# A helical minibinder against a bacterial mRNA interferase

The target is a bacterial mRNA interferase, an enzyme that cleaves messenger RNA.

Target sequence: MKNDNLPKRGDIWLTNFDPTIGAEIRKIRPAIIISSDGIGRLPIKLIAPITDWKNYFNNDSWHIKIEPDLENNLSKVSTVDLLQIRGMDLQRLVKKIGVCSSEVMDKISAGIALLVEYEG

Starting binder, 71 residues: MREVREEAYRLEREFEAMGDGGTRAEKEALARRVRVQMKRALRESKRHPEFANQYHELYPMLAIIFFKLKR

Modelled complex:
């Protein structure tokens, strides 16, 4: 009945990205769950990794800036990398560390819309 | 892209002025106008790569407004 540990959209979880190849994100890193909670039965979530912020990201819409706050528990200014979105089995999720603000989730949605050329 | 930018900020002001008080019909009407500018921003950026910065400024702003109006 109560599913306090069930991963939900907006959660930030330490996530195991290995094994990977090429330019794919590696190691265990924070990630944001971006898929809708109502998608269905499969234990698959769309997630986006969180990495360090770099100042030259200001020129694009797929590196979403996220600043540490009391709810997200990040230690430094970070980036949600929307080019590294992956469908991942729940078994890759290690530990919930926080929750992303609704304002950042809105920017994530807008960035995804840009990347897929959504026209409404 | 100059025209898209001007209209985008006008639409943002209309959205802010509506606040929580808009009817469904008013929200839908504004959403259609926002959608037009999202399409224009995309089209202009494809035709004119030098507008990439304006595109990255304007499209996400419009998309956030659009999604909020459709909720």
């Amino acid at each position: 009945m109560k599913n306090d540990n069930l991963p939900k959209r907006g959660d930030i979880w330490l996530t195991n990205f290995d094994p990977t190849i090429g330019a794919e994100i590696r190691k265990i890193r924070p990630a944001i769950i971006i898929s809708s909670d109502g998608i269905g039965r499969l234990p698959i979530k769309l997630i986006a990794p969180i990495t360090d912020w770099k100042n030259y990201f200001n020129n694009d819409s797929w590196h979403i800036k996220i600043e540490p706050d009391l709810e997200n528990n990040l230690s430094k200014v970070s980036t949600v990398d929307l080019l590294q979105i992956r469908g991942m089995d729940l078994q890759r999720l290690v530990k919930k560390i926080g929750v992303c603000s609704s304002e950042v989730m809105d920017k994530i949605s807008a960035g995804i819309a840009l990347l897929v050329e959504y026209e409404g | 892209m100059r025209e898209v930018r001007e209209e985008a900020y006008r639409l943002e002001r209309e959205f802010e002025a509506m606040g929580d008080g808009g009817t469904r019909a008013e929200k839908e009407a504004l959403a259609r106008r926002v959608r037009v500018q999202m399409k224009r921003a995309l089209r202009e950026s494809k035709r004119h790569p030098e507008f990439a910065n304006q595109y990255h400024e304007l499209y996400p702003m419009l998309a956030i407004i659009f999604f909020k109006l459709k909720r």

The target's site has three parts: a helix spanning Asp106 to Leu114, an acidic tail from Glu117 to Gly120, and a helical turn and loop from Phe57 to Ser61. The binder lays its helix 3 across the site and its helix 2 beside the tail.

Every structure here is predicted, and every effect comes from comparing computed interfaces, not from measurement. Each step mutates the running best, initially the starting design, and is judged against it.

## Along binder helices 2 and 3

Step 1 changes asparagine 53 to valine, and the predicted affinity holds steady. The binder's Asn53, on helix 3, only grazes target Asn59, and valine finds no steady partner. The backbone of binder His56 also loses its hydrogen bond to target Ser61, at little apparent cost. The starting design remains the running best.

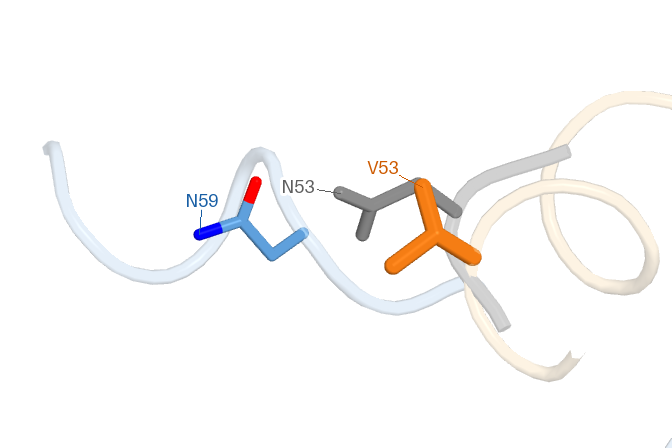
Asparagine 53 to valine beside target Asn59, with the old side chain gray, the new one orange and the target blue. Here and below, any dashes link polar atoms that lie close in one sampled model; only those that persist from model to model count as bonds in the text.

Step 2 changes both methionine 38 and lysine 68 to phenylalanine. This variant's predicted affinity is far lower than that of the running best. The original residues are peripheral: Met38, on helix 2, brushes target Tyr118, and Lys68, on helix 3, brushes target Asp106. Rigid rings may fit poorly where flexible chains did, but the variant has no reliable pose to inspect, and neither mutation can be singled out. Both are dropped.

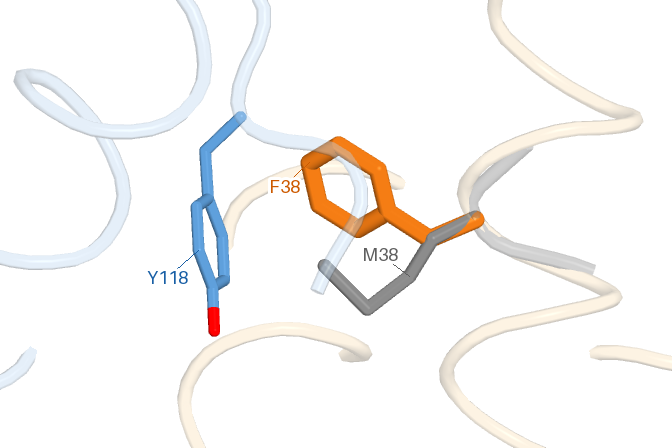
Methionine 38 to phenylalanine near target Tyr118, laid onto the earlier design's pose.

Step 3 changes isoleucine 64 to glutamate and phenylalanine 67 to histidine. The sequence containing them is predicted to bind more loosely and is set aside. On helix 3, binder Ile64 rests against target Asp106, Lys107 and Ala110, while binder Phe67 covers target Ser109, Ala113 and Tyr118. The variant's placement is uncertain, but making both side chains more polar plausibly spoils this largely nonpolar packing.

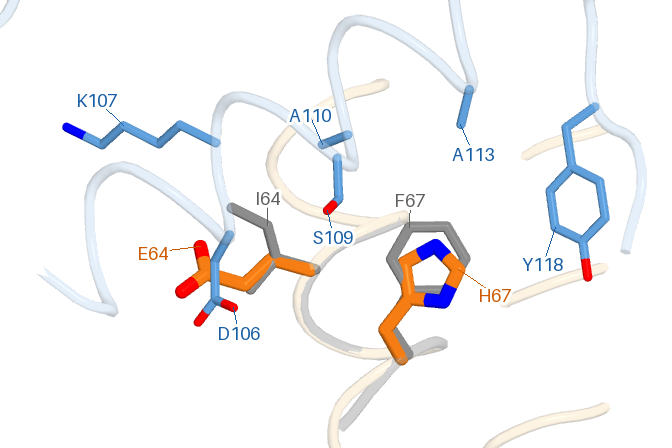
Isoleucine 64 to glutamate and phenylalanine 67 to histidine, laid onto the earlier pose near target Asp106, Lys107, Ser109, Ala110, Ala113 and Tyr118.

Step 4 pairs leucine 42 to glutamate with asparagine 53 to valine. Following these mutations, the binder is expected to bind much more weakly, so neither is kept. Binder Leu42, on helix 2, lies against target Glu117 and Glu119, and no dependable pose emerges without it. Since valine 53 alone is neutral, glutamate is the likelier cause. It replaces a nonpolar contact with a charge, in this case beside two like charges.

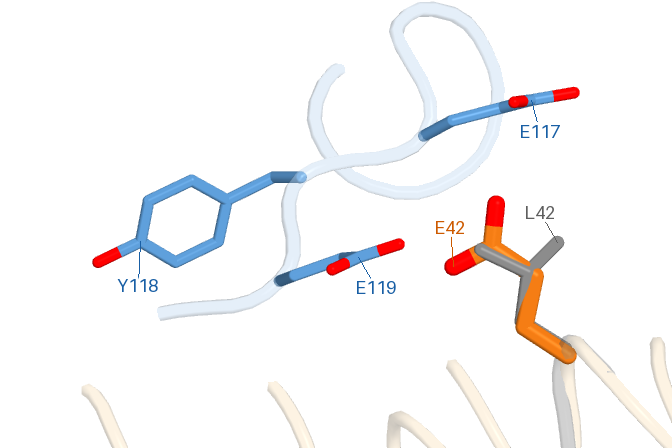
Leucine 42 to glutamate, laid onto the earlier pose near target Glu117, Tyr118 and Glu119.

## The aromatic face of helix 3

Step 5 changes tyrosine 59 to valine. The variant is predicted to bind far less tightly than the running best. Binder Tyr59 does two jobs: its ring packs against target Ala113 and Leu114, and its hydroxyl hydrogen-bonds to the backbone of target Ala113 and Tyr118. Valine is short and has no hydroxyl, which probably explains why the model cannot settle on a pose. Tyrosine stays.

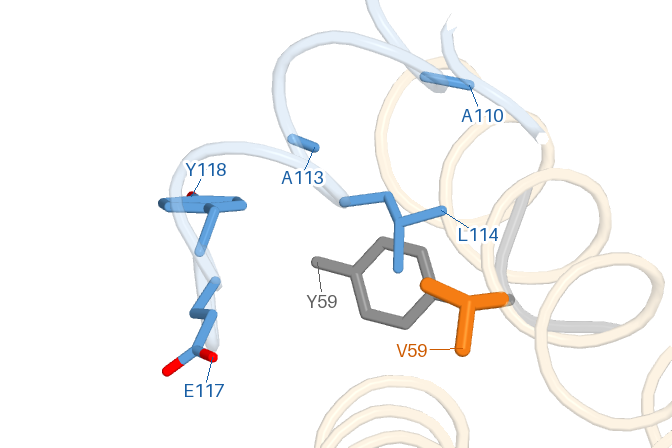
Tyrosine 59 to valine near target Ala110, Ala113, Leu114, Glu117 and Tyr118.

Step 6 changes methionine 38 to serine and phenylalanine 66 to methionine. If the binder acquires both, the complex is predicted to be about as stable as before. Ser38 has no steady contact, and Met66 only skims target Tyr118, where the phenylalanine lay against both Tyr118 and Gly120.

Elsewhere, binder Phe67 gains contact with target Ala110. Binder Arg35 and His56 lose hydrogen bonds to target Glu119 and Ser61, respectively, and binder Tyr55 leaves target Leu114. These mostly unfavorable shifts do not explain the even result. The running best is unchanged.

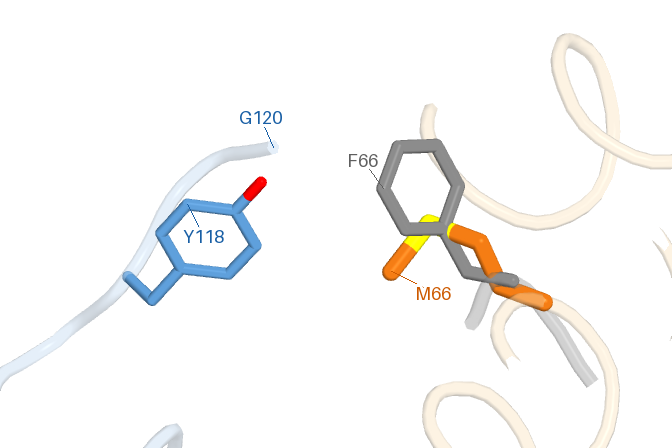
Phenylalanine 66 to methionine beside target Tyr118 and Gly120.

Step 7 changes isoleucine 64 to threonine and lysine 68 to glutamate. For this variant, the predicted affinity declines sharply, and the pair is discarded. Threonine keeps isoleucine's branching but offers less nonpolar surface to target Ala110, while glutamate puts a negative charge near target Asp106. Either could matter, and the pose is too uncertain to decide.

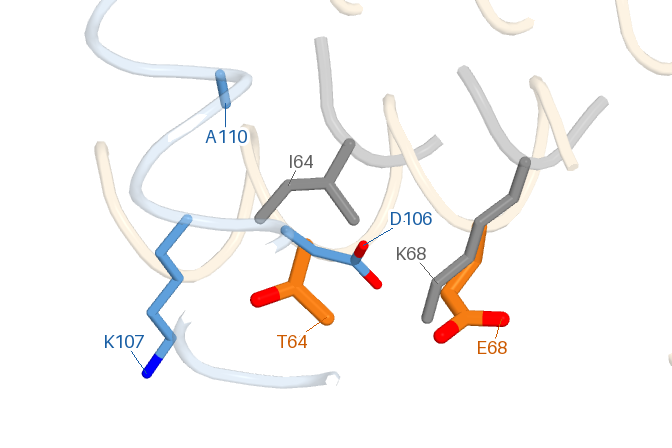
Isoleucine 64 to threonine and lysine 68 to glutamate near target Asp106, Lys107 and Ala110.

## Between the target's Ser61 loop and Leu114

Step 8 changes histidine 56 to glutamine. The predicted affinity is higher, and this variant becomes the running best. Binder His56, on helix 3, touches target Asp60, Trp62 and Leu114 and hydrogen-bonds to Ser61 through both side chain and backbone. Glutamine retains only the backbone bond and the Leu114 contact.

Binder Met38 now packs against target Tyr118, but binder Tyr55 and Pro60 lose their packing on target Leu114, and binder Phe67 leaves target Ala113. A flexible amide may sit more comfortably here than a ring, though the contacts alone do not account for the gain.

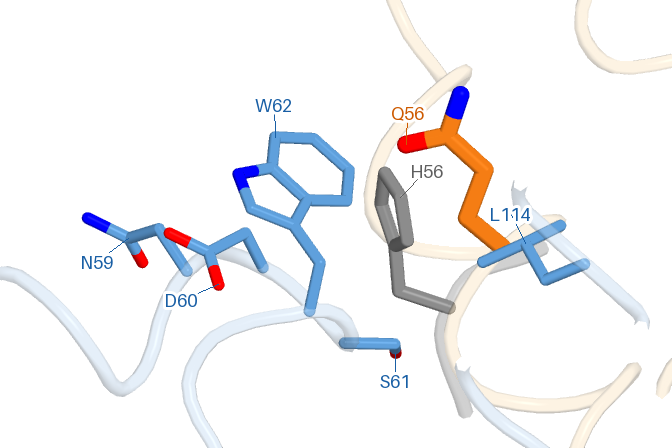
Histidine 56 to glutamine near target Asn59, Asp60, Ser61, Trp62 and Leu114.

Step 9 changes valine 4 to phenylalanine and glutamate 57 to arginine. The sequence containing both is predicted to bind more tightly and takes over as the running best. Binder position 4, on helix 1, has no steady target contact before or after. On helix 3, Glu57 grazes target Ser61, whereas Arg57 lightly touches both Ser61 and Asn58. Binder Phe67 also picks up target Ala110. A positive charge may suit a loop carrying target Asp60, but the contacts are slight and the credit cannot be divided.

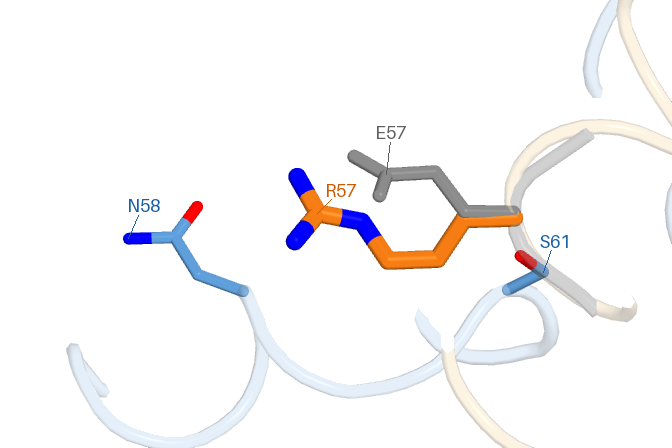
Glutamate 57 to arginine near target Asn58 and Ser61.

Step 10 combines asparagine 53 to valine with proline 60 to methionine. Following these mutations, the binder is predicted to bind much more strongly, and both enter the running best. Binder Pro60 only brushes target Ser61 and Ala110, while Met60 packs against target Ala110, Gly111 and Leu114. Its long nonpolar chain can fill the space left by small alanine and glycine, and removing proline may also steady helix 3.

Binder position 53 trades a hydrogen bond to the backbone of target Asn59 for packing against target Asp60. Binder Arg57 now hydrogen-bonds to the backbone of target Asn58 and Asp60, binder Gln56 bonds to target Ser61 through its side chain instead of its backbone, and binder Phe67 lets go of target Ala110. Methionine is the likelier driver, although valine was neutral only in an earlier background and may contribute here.

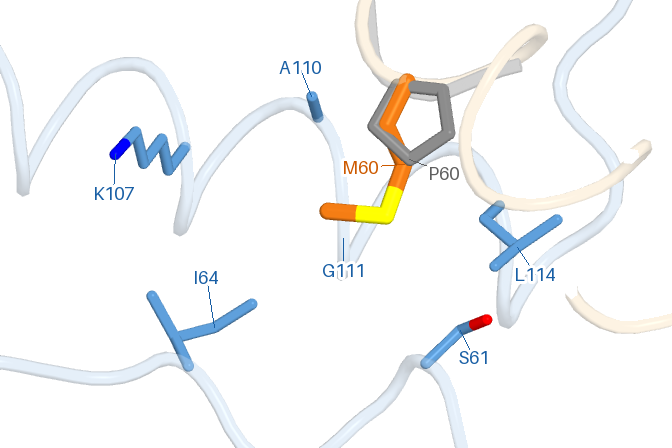
Proline 60 to methionine near target Ser61, Ile64, Lys107, Ala110, Gly111 and Leu114.

Step 11 changes methionine 60 to asparagine. This variant is expected to bind far less tightly than the running best. Asn60 still touches target Ala110 but no longer packs against Gly111 or Leu114. A shorter, polar side chain apparently leaves this nonpolar patch underfilled, so methionine is retained.

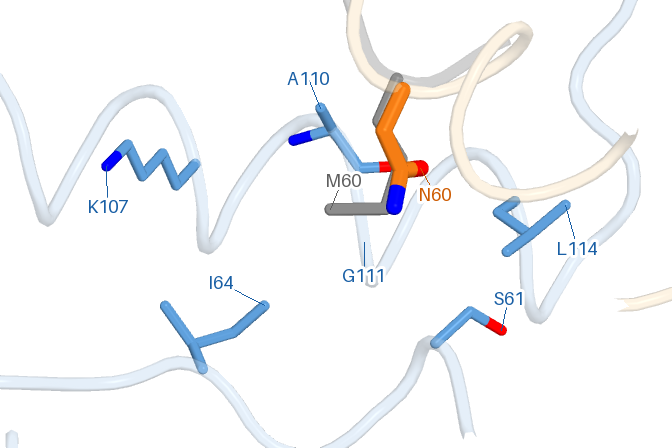
Methionine 60 to asparagine near target Ser61, Ile64, Lys107, Ala110, Gly111 and Leu114.

## The target's Ala110 helix and acidic tail

Step 12 changes leucine 42 to lysine. With this mutation, the complex is predicted to be much less stable. In the running best, binder Leu42 packs against target Glu117. Lysine keeps that contact, adds packing against Glu119 and forms a salt bridge with it, so the contacts do not explain the loss. Given step 4, the position may need a nonpolar residue, perhaps to support the binder's own helices or because partly burying either charge is costly. Leucine stays.

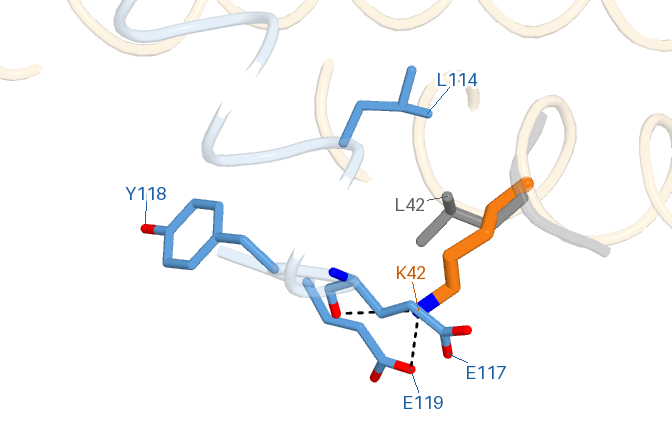
Leucine 42 to lysine near target Leu114, Glu117, Tyr118 and Glu119.

Step 13 changes alanine 63 to lysine and isoleucine 64 to asparagine. For this variant, the predicted affinity declines steeply, and neither mutation is carried forward. Both original binder residues press on target Ala110, and the variant cannot be placed with confidence. Lysine may crowd a close approach between helices, and asparagine removes nonpolar packing. Every polar replacement of binder Ile64 so far has fared worse, though always alongside another mutation.

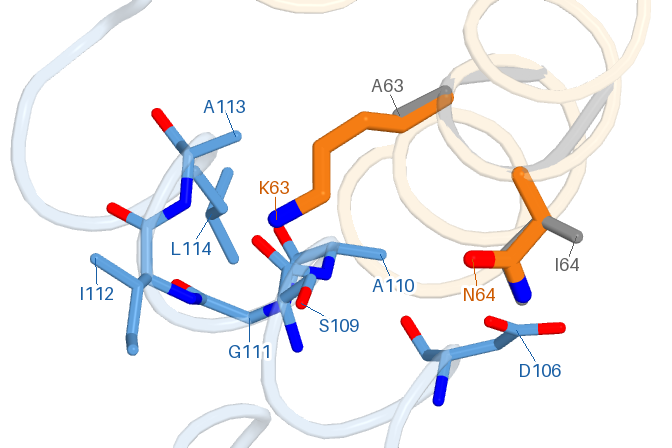
Alanine 63 to lysine and isoleucine 64 to asparagine, laid onto the earlier pose near target Asp106 and Ser109 through Leu114.

Step 14 changes methionine 60 to serine. The predicted affinity is far lower than that of the running best, which stands. No trustworthy pose results, but serine is probably too small and polar to cover target Ala110, Gly111 and Leu114. This agrees with the asparagine variant.

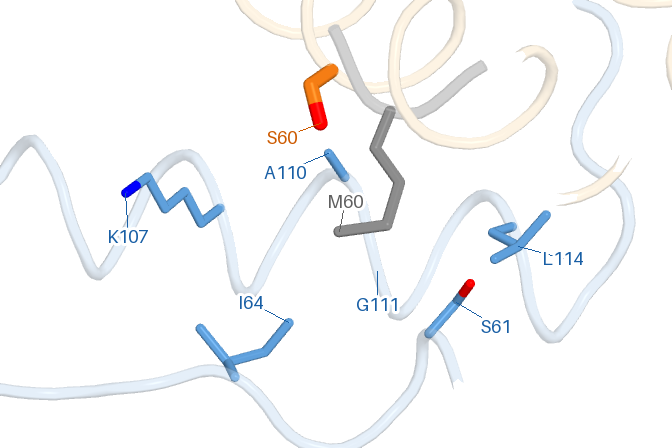
Methionine 60 to serine, laid onto the earlier pose near target Ser61, Ile64, Lys107, Ala110, Gly111 and Leu114.

Step 15 changes arginine 35 to proline and phenylalanine 67 to valine. The sequence containing them is predicted to bind more loosely and is not kept. Binder Arg35, on helix 2, hydrogen-bonds to the backbone of target Glu119 and Gly120, whereas proline only packs against Gly120. Binder Val67 merely skims target Asp106 and Ser109, where the ring covered Ser109 and Tyr118.

Contacts at the loop shift too. Binder Arg57 gains a hydrogen bond to target Asn59 and binder Met60 reaches target Ser61, but binder Val53 and Arg57 let go of target Asp60, and binder Gln56 loses its bond to Ser61. Either mutation could be responsible for the decline.

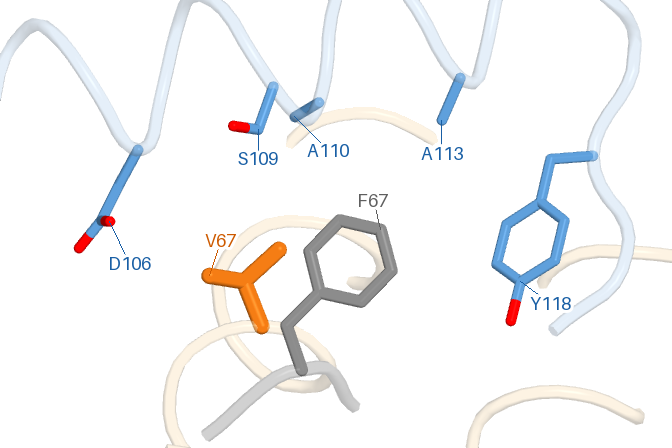
Phenylalanine 67 to valine near target Asp106, Ser109, Ala110, Ala113 and Tyr118.

Step 16 changes arginine 35 to isoleucine. Following this mutation, the binder is predicted to bind much more weakly, and arginine is retained. The variant has no convincing pose. Like proline, an isoleucine side chain cannot donate hydrogen bonds to the target's tail, which probably contributes to both losses. The contacts do not show why this one is larger.

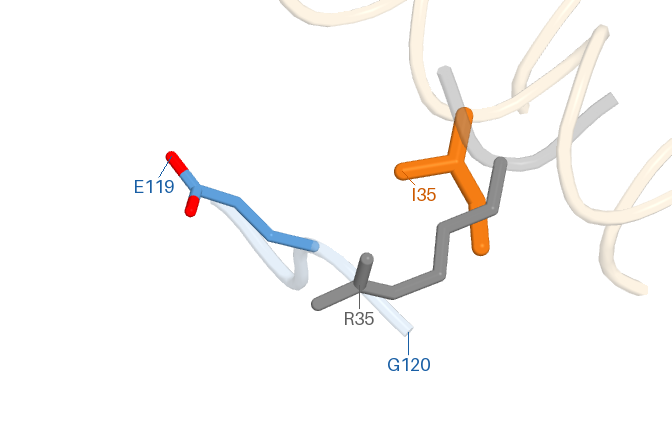
Arginine 35 to isoleucine, laid onto the earlier pose near target Glu119 and Gly120.

## The whole interface

The best design overall comes from step 10. It carries valine 4 to phenylalanine, asparagine 53 to valine, histidine 56 to glutamine, glutamate 57 to arginine and proline 60 to methionine. It is predicted to bind far more tightly than the starting design, with a confidently modelled interface.

Final binder: MREFREEAYRLEREFEAMGDGGTRAEKEALARRVRVQMKRALRESKRHPEFAVQYQRLYMMLAIIFFKLKR

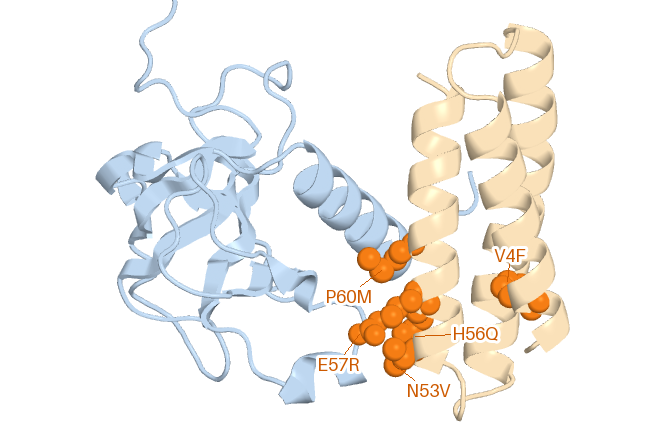
The final complex, with the target pale blue, the binder pale orange and side chains that differ from the start as orange spheres.

The predictions favor a nonpolar face against the target's helix. Binder position 60 needs a long hydrophobic side chain such as methionine over target Ala110, Gly111 and Leu114, and position 59 needs tyrosine's combination of ring and hydroxyl. Small Ala63 and hydrophobic Ile64 and Phe67 complete the binder's face, although their support comes only from paired mutations.

At the target's tail, the predictions favor binder Arg35 to hydrogen-bond with the backbone and binder Leu42 as a nonpolar contact. Binder Lys46 and Arg71 form salt bridges with target Glu117 and Asp106, respectively, but go untested. At the target's Ser61 loop, glutamine is favored over histidine at binder position 56, with Arg57 and Val53 as plausible helpers. Binder positions 38 and 66 appear to tolerate some change.

The predictions argue against short polar residues at binder position 60, against valine or isoleucine in place of the hydrogen-bonding Tyr59 and Arg35, respectively, and against charge at position 42, even when it offers a new salt bridge.